The target is a phosphate ABC transporter substrate-binding protein from Gammaproteobacteria, or possibly one domain of it. The binding site spans a helix and the loop and strand that follow it.

Target sequence: MSKKLSLLALLALLPLTAQADGQWIMIVHQSETGSQAASRRSLPDPRSVLMGRQVRWEDGSNIDLVLPSKASGVLDELSTVLGLRDASAFQRHWLRLAFGGRADPPRFLGSTEEILQFVRATPGAASVIWSESIDNLGVDTSPL

Starting design, a 63-residue minibinder: SRYARYARRFLRRFLDGGFDPEDFDIEEIREYLKDDDDDDEIDDEEWEEFKEEFEELLRELQQ

In silico complex, binder last:
């Protein structure tokens, strides 16, 4: 009678391994938990969003982009991951897009917690964080 | 000029983000403006007007 209990114990013994070194992830507003609504929205390529090549969601609405401020100390490293030399090159890239009429300039926030709170609360928002976990963030995630 | 409104919003957002005003290369901006609508590049008079407005805005924001 108790032979099938080992399947449940097996599932309990497969914990997700936290990545000790972390990774850059795009985060996207998650409209509803425990439903199929969040899975219906196709997530665009994170690099295209963060570089302003993709400025609209699939439904045609504008992406409300937020990035770490330069003072956070992480923007140079993020810029390098995106294929730019540093935060100054990132600034010049966005300057070109904005004055060329291609995109609005992004917003900037000074901490990961502020970014998470904004994206959780704002439909259509997207951002990027360095994170050691992809679970329990209250947002949709897509690794760079 | 017609560029002043979004130049102010752009500068405000980037300065609030901690970018150094010296990282705004004014001559580089001219290159971006000439491709705005596949028309002729911004002429010298429009450019001088924009440049004066942009530099005045930078002075305002650094006070």
């Amino acid at each position: 009678m108790s032979k099938k209990l080992s399947l449940l114990a097996l599932l309990a013994l497969l914990p997700l391994t936290a990545q000790a070194d972390g990774q850059w992830i795009m985060i996207v507003h998650q409209s509803e938990t425990g439903s199929q609504a969040a899975s219906r929205r196709s997530l665009p390529d994170p690099r295209s969003v963060l570089m302003g090549r993709q400025v609209r969601w699939e439904d045609g609405s504008n992406i409300d982009l937020v990035l770490p401020s330069k003072a956070s100390g992480v923007l140079d490293e993020l810029s390098t991951v995106l294929g730019l030399r540093d935060a100054s090159a990132f600034q010049r890239h966005w300057l070109r897009l904005a004055f060329g009429g291609r995109a609005d300039p992004p917003r900037f926030l000074g901490s990961t917690e502020e970014i998470l709170q904004f994206v959780r609360a704002t439909p259509g928002a997207a951002s990027v964080i360095w994170s050691e976990s992809i679970d329990n963030l209250g947002v949709d995630t897509s690794p760079l | 000029s017609r560029y002043a409104r979004y130049a102010r919003r752009f500068l405000r957002r980037f300065l609030d983000g901690g970018f150094d005003p010296e990282d705004f290369d004014i001559e580089e901006i001219r290159e971006y403006l000439k491709d705005d609508d596949d028309d002729d590049e911004i002429d010298d008079e429009e450019w001088e007007e924009f440049k004066e407005e942009f530099e005045e805005l930078l002075r305002e924001l650094q006070q």

Initially, the binder's first two helices gather around the target's L95 and F99, while its F14 and F19 reach toward the target's F108. Below, residues numbered up to 63 are the binder's, and higher numbers are the target's. All structures and outcomes here are a model's predictions, plausible but never measured.

## Mutant 1: Y32M

Q: True or false: Y32M would boost the binder's predicted affinity.

A: False; it stays about level. Y32, on helix 2, lies against the target's L95 and R96, and methionine keeps only R96. A long, greasy side chain seems an adequate substitute, but we keep the starting design.

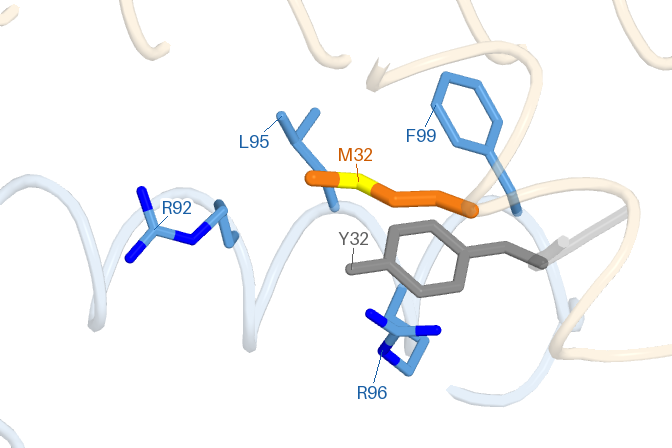
Y32M near the target's R92, L95, R96 and F99, with the old side chain gray, the new one orange and target residues blue. Here and below, any dashes link polar atoms that lie close in one sampled model; some don't hold up in repeat predictions, and the text doesn't count them.

## Mutant 2: Y6F, D35E, D36N

Q: Do Y6F, D35E and D36N reduce predicted affinity?

A: No, it seems to increase, making this the best design so far. Position 6 only grazes the target's A98 either way, position 35 stays off the target, and N36 gives up a faint touch on G100 and G101. Elsewhere, E28 switches its salt bridge from R92 to R96, and R9 and D23 lose theirs. None of this clearly explains the gain.

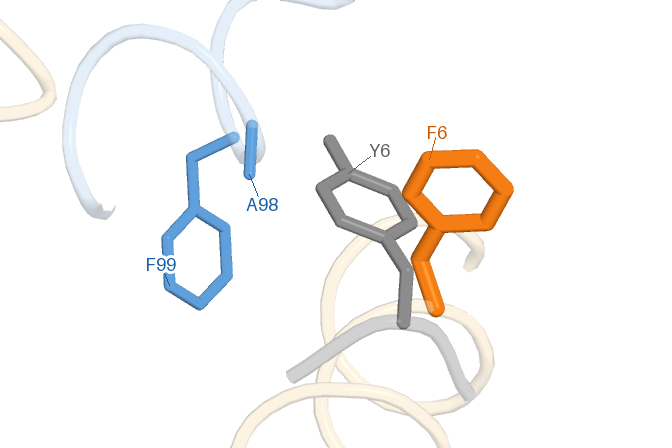
Y6F beside the target's A98 and F99.

## Mutant 3: R13F, F14Y, Y32N

Q: How are R13F, F14Y and Y32N predicted to change binding?

A: They erode it badly, and the model cannot place the binder reliably. Previously, R13 hydrogen-bonded to the target's P105 backbone, F14 nestled among W94, L95, P105, P106 and F108, and Y32 met R96, L97 and G100. A hydroxyl may be unwelcome in F14's oily niche, but any of the three could be responsible.

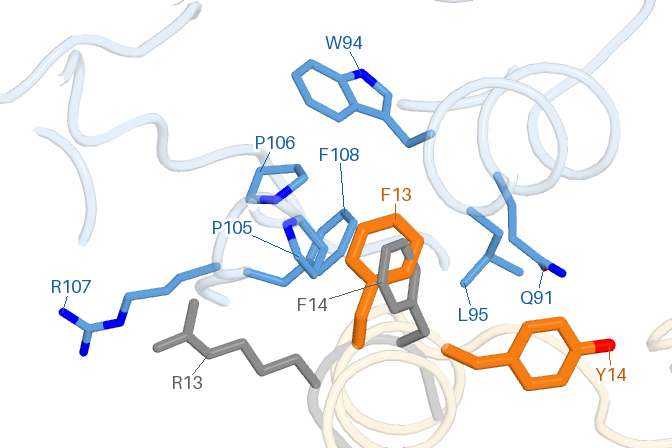
R13F and F14Y, with the target's W94, L95, P105, P106, R107 and F108.

## Mutant 4: F6V, F14M, Y32Q

Q: Should I expect F6V, F14M and Y32Q to leave binding intact, or change it?

A: Expect a change for the worse. V6 gains contact with the target's A98 and F99, but M14 reaches only Q91 and F108, and Q32 only R96. Losing the broad aromatic faces at 14 and 32 may outweigh that gain.

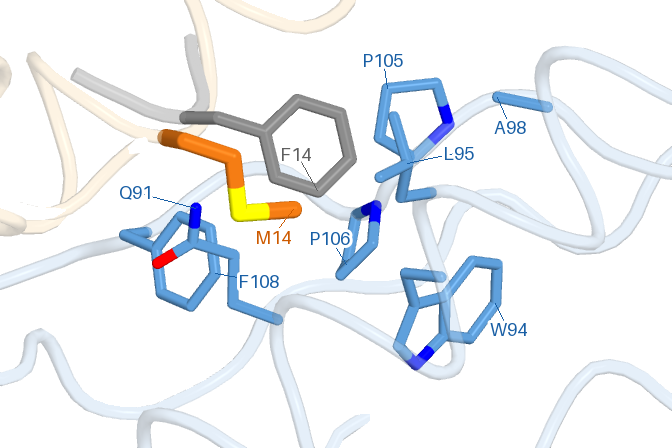
F14M among the target's Q91, W94, L95, P105, P106 and F108.

## Mutant 5: F24Y

Q: True or false: F24Y would boost predicted affinity.

A: False; it goes down. F24, in the loop after helix 1, rests on the target's R92 and L95. Tyrosine leaves them to hydrogen-bond with Q91, apparently a poor trade for nonpolar contact.

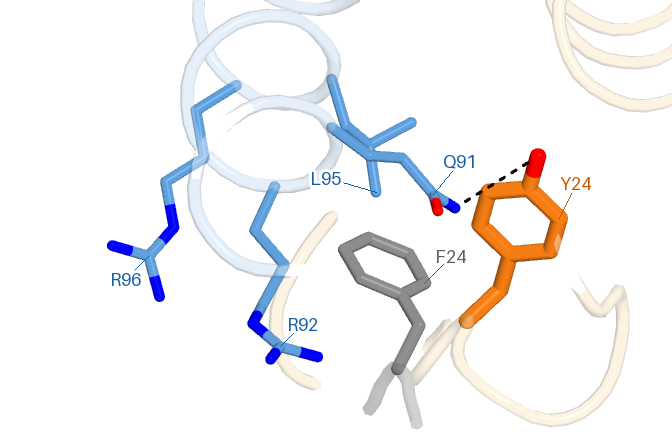
F24Y near the target's Q91, R92, L95 and R96.

## Mutant 6: A7D

Q: Does A7D reduce predicted affinity?

A: No, it seems steady. Aspartate loses alanine's contact with the target's F99, suggesting that this helix 1 contact matters little. A7 stays.

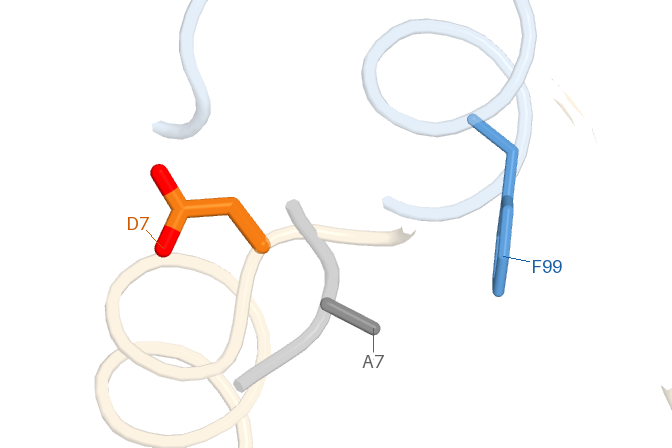
A7D beside the target's F99.

## Mutant 7: G17H, I29W

Q: What do G17H and I29W do to modelled binding?

A: They boost it, and both carry forward. G17 hydrogen-bonded through its backbone to the target's K70 and Q91. Now the binder shifts, and H17 lies along P105, P106 and R107, hydrogen-bonds to both prolines' backbones and pairs its own backbone with F108's. W29 touches F99 as isoleucine did, and R13 gains a salt bridge to D104. This mutant alone cannot divide the credit.

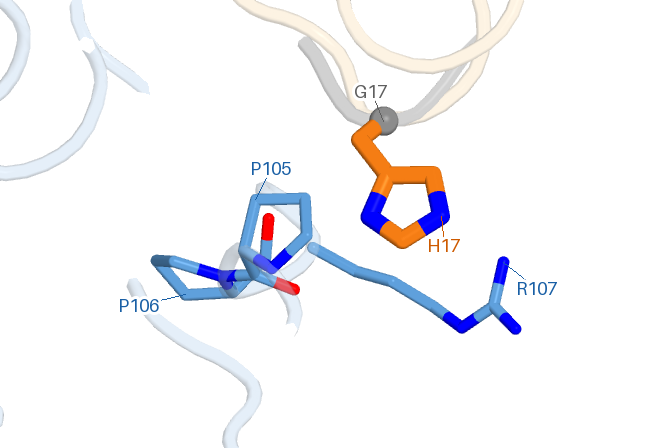
G17H by the target's P105, P106 and R107, with the old binder laid onto the new pose.

## Mutant 8: G18F, D20E, D23E

Q: Should I expect G18F, D20E and D23E to leave binding intact?

A: No, expect it to get much worse. Glycine hardly met the target, whereas F18 reaches L75, F90, Q91, W94 and F108. But the binder shifts: E20 keeps its K70 salt bridge while losing a hydrogen bond to Q91, position 23 loses its links to K70, S88 and R92, and F10 leaves L95 and F99. Filling one patch may pry the binder off others.

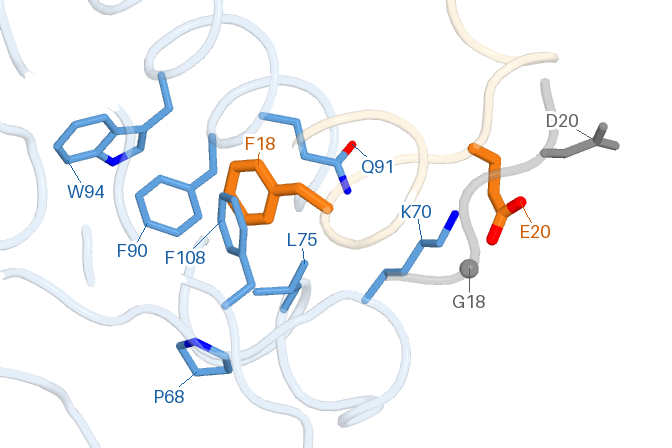
G18F and D20E near the target's K70, L75, F90, Q91, W94 and F108, with the old binder laid onto the new pose.

## Mutant 9: H17G, P21A, D23E

Q: True or false: H17G, P21A and D23E would raise predicted affinity.

A: False; it falls sharply. The binder shifts, and G17 returns to the target's K70 and Q91, abandoning P105 through F108. E23 loses aspartate's salt bridges, while position 21 stays clear of the target. Either loss could contribute.

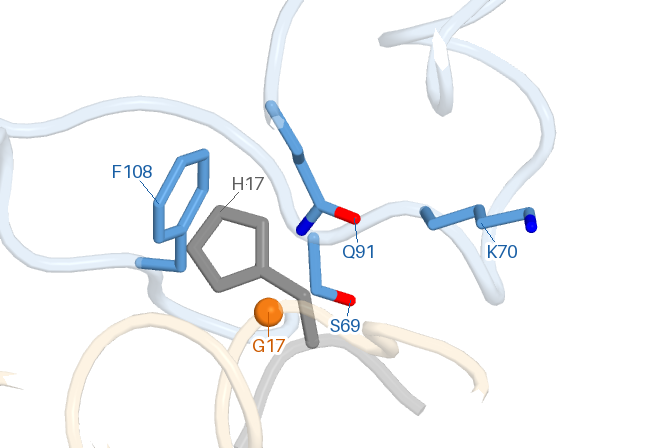
H17G near the target's K70, Q91 and F108, with the old binder laid onto the new pose.

## Mutant 10: R13H, H17L, W29S

Q: Do R13H, H17L and W29S reduce predicted affinity?

A: Yes, it seems to plunge. L17 keeps the backbone pairing with the target's F108, but its side chain cannot hydrogen-bond to the proline backbones. Position 13 loses the D104 salt bridge, and S29 offers F99 far less surface. Each is a plausible cost.

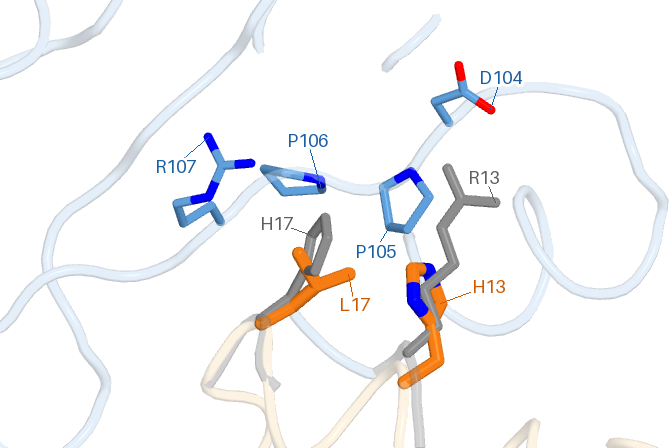
H17L and R13H along the target's D104, P105, P106 and R107.

## Mutant 11: Y32N

Q: Briefly, how does Y32N change modelled binding?

A: It erodes it severely. N32 still touches the target's F99 and adds R96, but F10 comes away from L95 and F99. Since methionine was tolerated earlier, this spot probably needs greasy bulk that a short amide lacks.

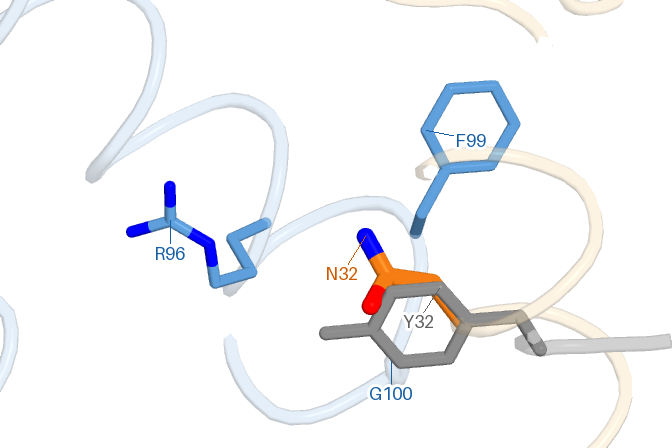
Y32N near the target's R96, F99 and G100.

## Mutant 12: H17G

Q: Should I expect H17G alone to leave binding intact, or change it?

A: Expect a large change for the worse. Position 17 again trades the target's P105 through F108 for K70 and Q91. As the binder shifts, R13 loses D104 and F10 leaves L95 and F99. W29 is still present, so histidine itself appears to anchor the newer pose.

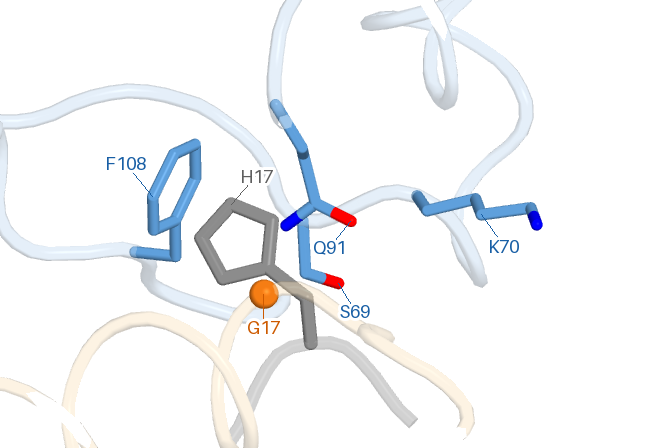
H17G with the target's S69, K70, Q91 and F108, the old binder laid onto the new pose.

## Mutant 13: F10Y, R13D, L33F

Q: True or false: F10Y, R13D and L33F would boost predicted affinity.

A: False; it drops steeply. Y10 keeps the target's F99 but loses L95 and A98. D13 replaces the salt bridge to D104 with a like charge, which may repel it. Fuller contact between F33 and F99 does not compensate.

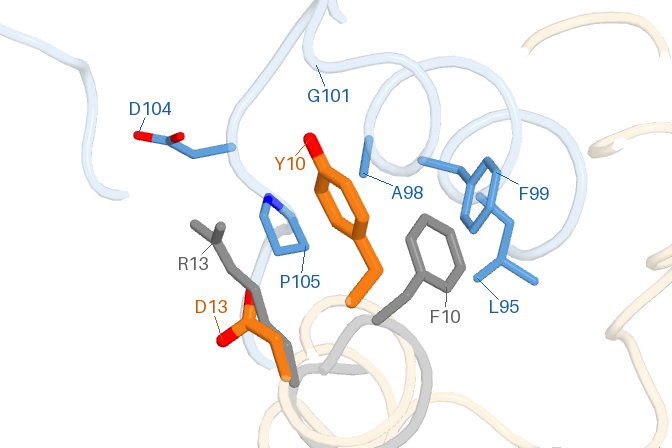
F10Y and R13D near the target's L95, A98, F99, D104 and P105.

## Mutant 14: R13K, D23S, N36M

Q: Do R13K, D23S and N36M reduce predicted affinity?

A: No, it seems to hold, and none is kept. K13 preserves the salt bridge to the target's D104, and position 36 remains out of contact. S23 loses the bridges to K70 and R92 but hydrogen-bonds to Q91. Nearby E22 picks up K70, perhaps offsetting the loss.

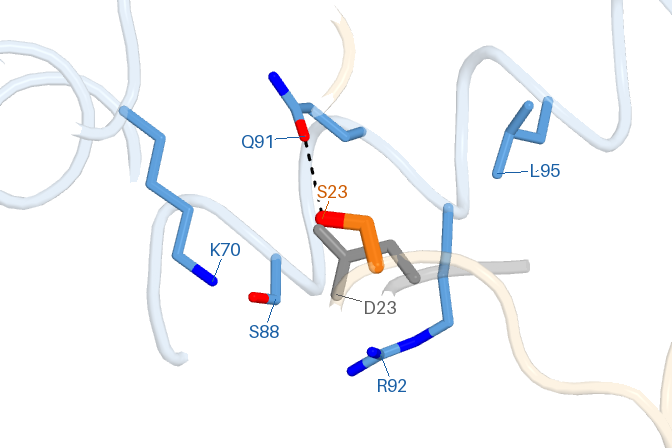
D23S among the target's K70, S88, Q91 and R92.

## Mutant 15: H17F

Q: How is H17F predicted to affect binding?

A: It erodes it drastically, leaving no dependable pose. Phenylalanine is larger than histidine and lacks ring nitrogens to hydrogen-bond with the target's P105 and P106 backbones. A ring alone is apparently not enough.

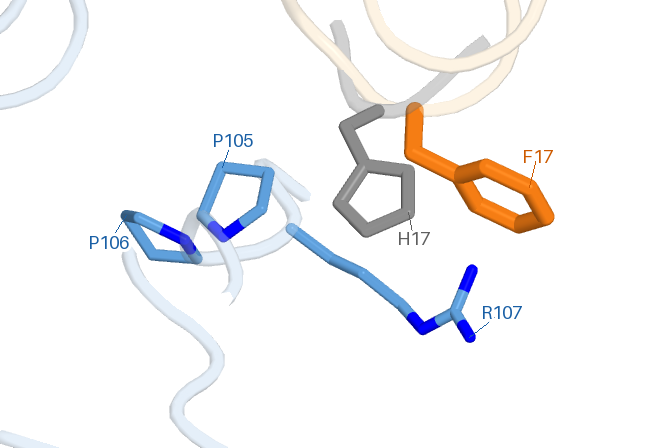
H17F by the target's P105, P106 and R107, with the mutant laid onto the earlier design's pose.

## Mutant 16: E28A, W29Q, Y32I

Q: Should I expect E28A, W29Q and Y32I to preserve binding, or change it?

A: Expect them to weaken it. A28 cannot make the salt bridge to the target's R96, Q29 meets F99 with a smaller, polar side chain, and position 32 moves from F99 to R96. Helix 2 probably loses both electrostatic and hydrophobic grip.

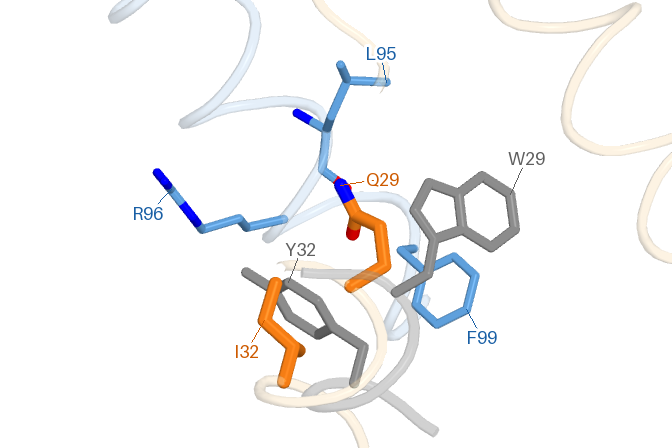
Y32I and W29Q near the target's L95, R96 and F99, with the old binder laid onto the new pose.

## Mutant 17: F10T, D23E

Q: True or false: F10T and D23E would improve predicted affinity.

A: False; it declines. E23 retains aspartate's bonds to the target's K70, S88 and R92, while T10 keeps F99 but loses L95 and A98. The missing ring is the likelier cause, though neither mutation is tested alone.

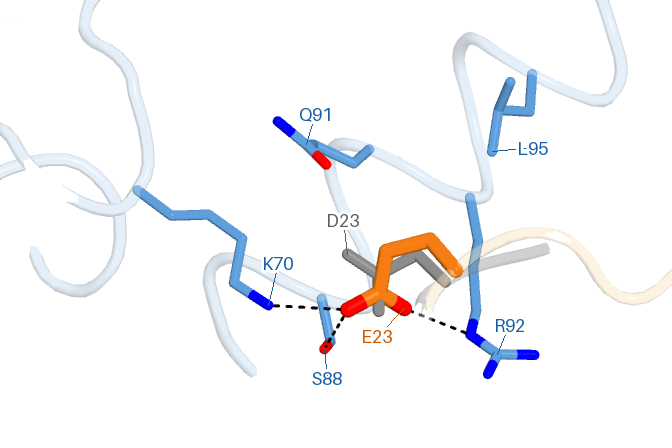
D23E among the target's K70, S88, Q91 and R92.

## Mutant 18: R9Y

Q: Does R9Y reduce predicted affinity?

A: No, it seems to increase greatly, and we keep it. Neither residue makes lasting contact with the target from this spot on helix 1. Elsewhere, F14 gains F99 and D23 settles against Q91 and R92, while F10 loses L95, F14 loses P105 and Y32 loses F99. The effect may be indirect; the contacts don't explain its size.

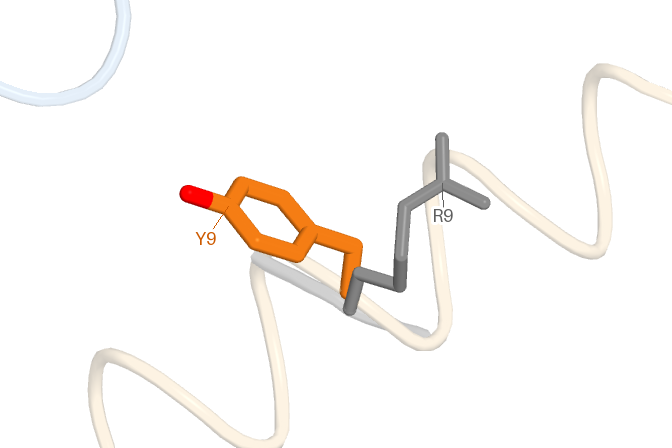
R9Y, with no target residue close enough to be drawn.

## What the target wants

Mutant 18 is the overall best, carrying Y6F, R9Y, G17H, I29W, D35E and D36N. Its modelled interface is confident, and it is predicted to bind far better than the starting design.

Final design: SRYARFARYFLRRFLDHGFDPEDFDIEEWREYLKENDDDDEIDDEEWEEFKEEFEELLRELQQ

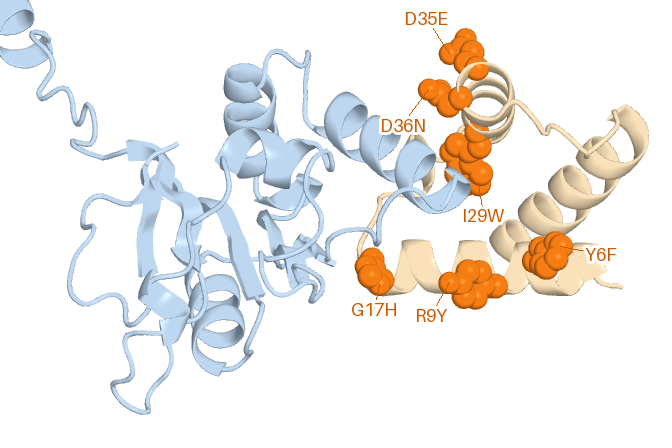
The final complex, target pale blue and binder pale orange, with side chains that differ from the start as orange spheres.

The predictions favor large hydrophobic side chains around the target's W94, L95 and F99, supplied here by the binder's F10, F14, F19, F24 and W29, with greasy bulk at 32 alongside. They strongly favor histidine at 17, where it hydrogen-bonds to the target's P105 and P106 backbones, and tyrosine over arginine at 9, for unclear reasons.

Around the rim, they lean toward complementary charges: arginine or lysine at 13 for the target's D104, and acids at 20, 23 and 28 for K70, R92 and R96, though 23 appears more forgiving.

They disfavor glycine or phenylalanine at 17, tyrosine at 24 and asparagine at 32. Judging only from combined mutations, they also caution against bulk at 18, an acid at 13, and smaller or more polar side chains at 10, 14 and 29.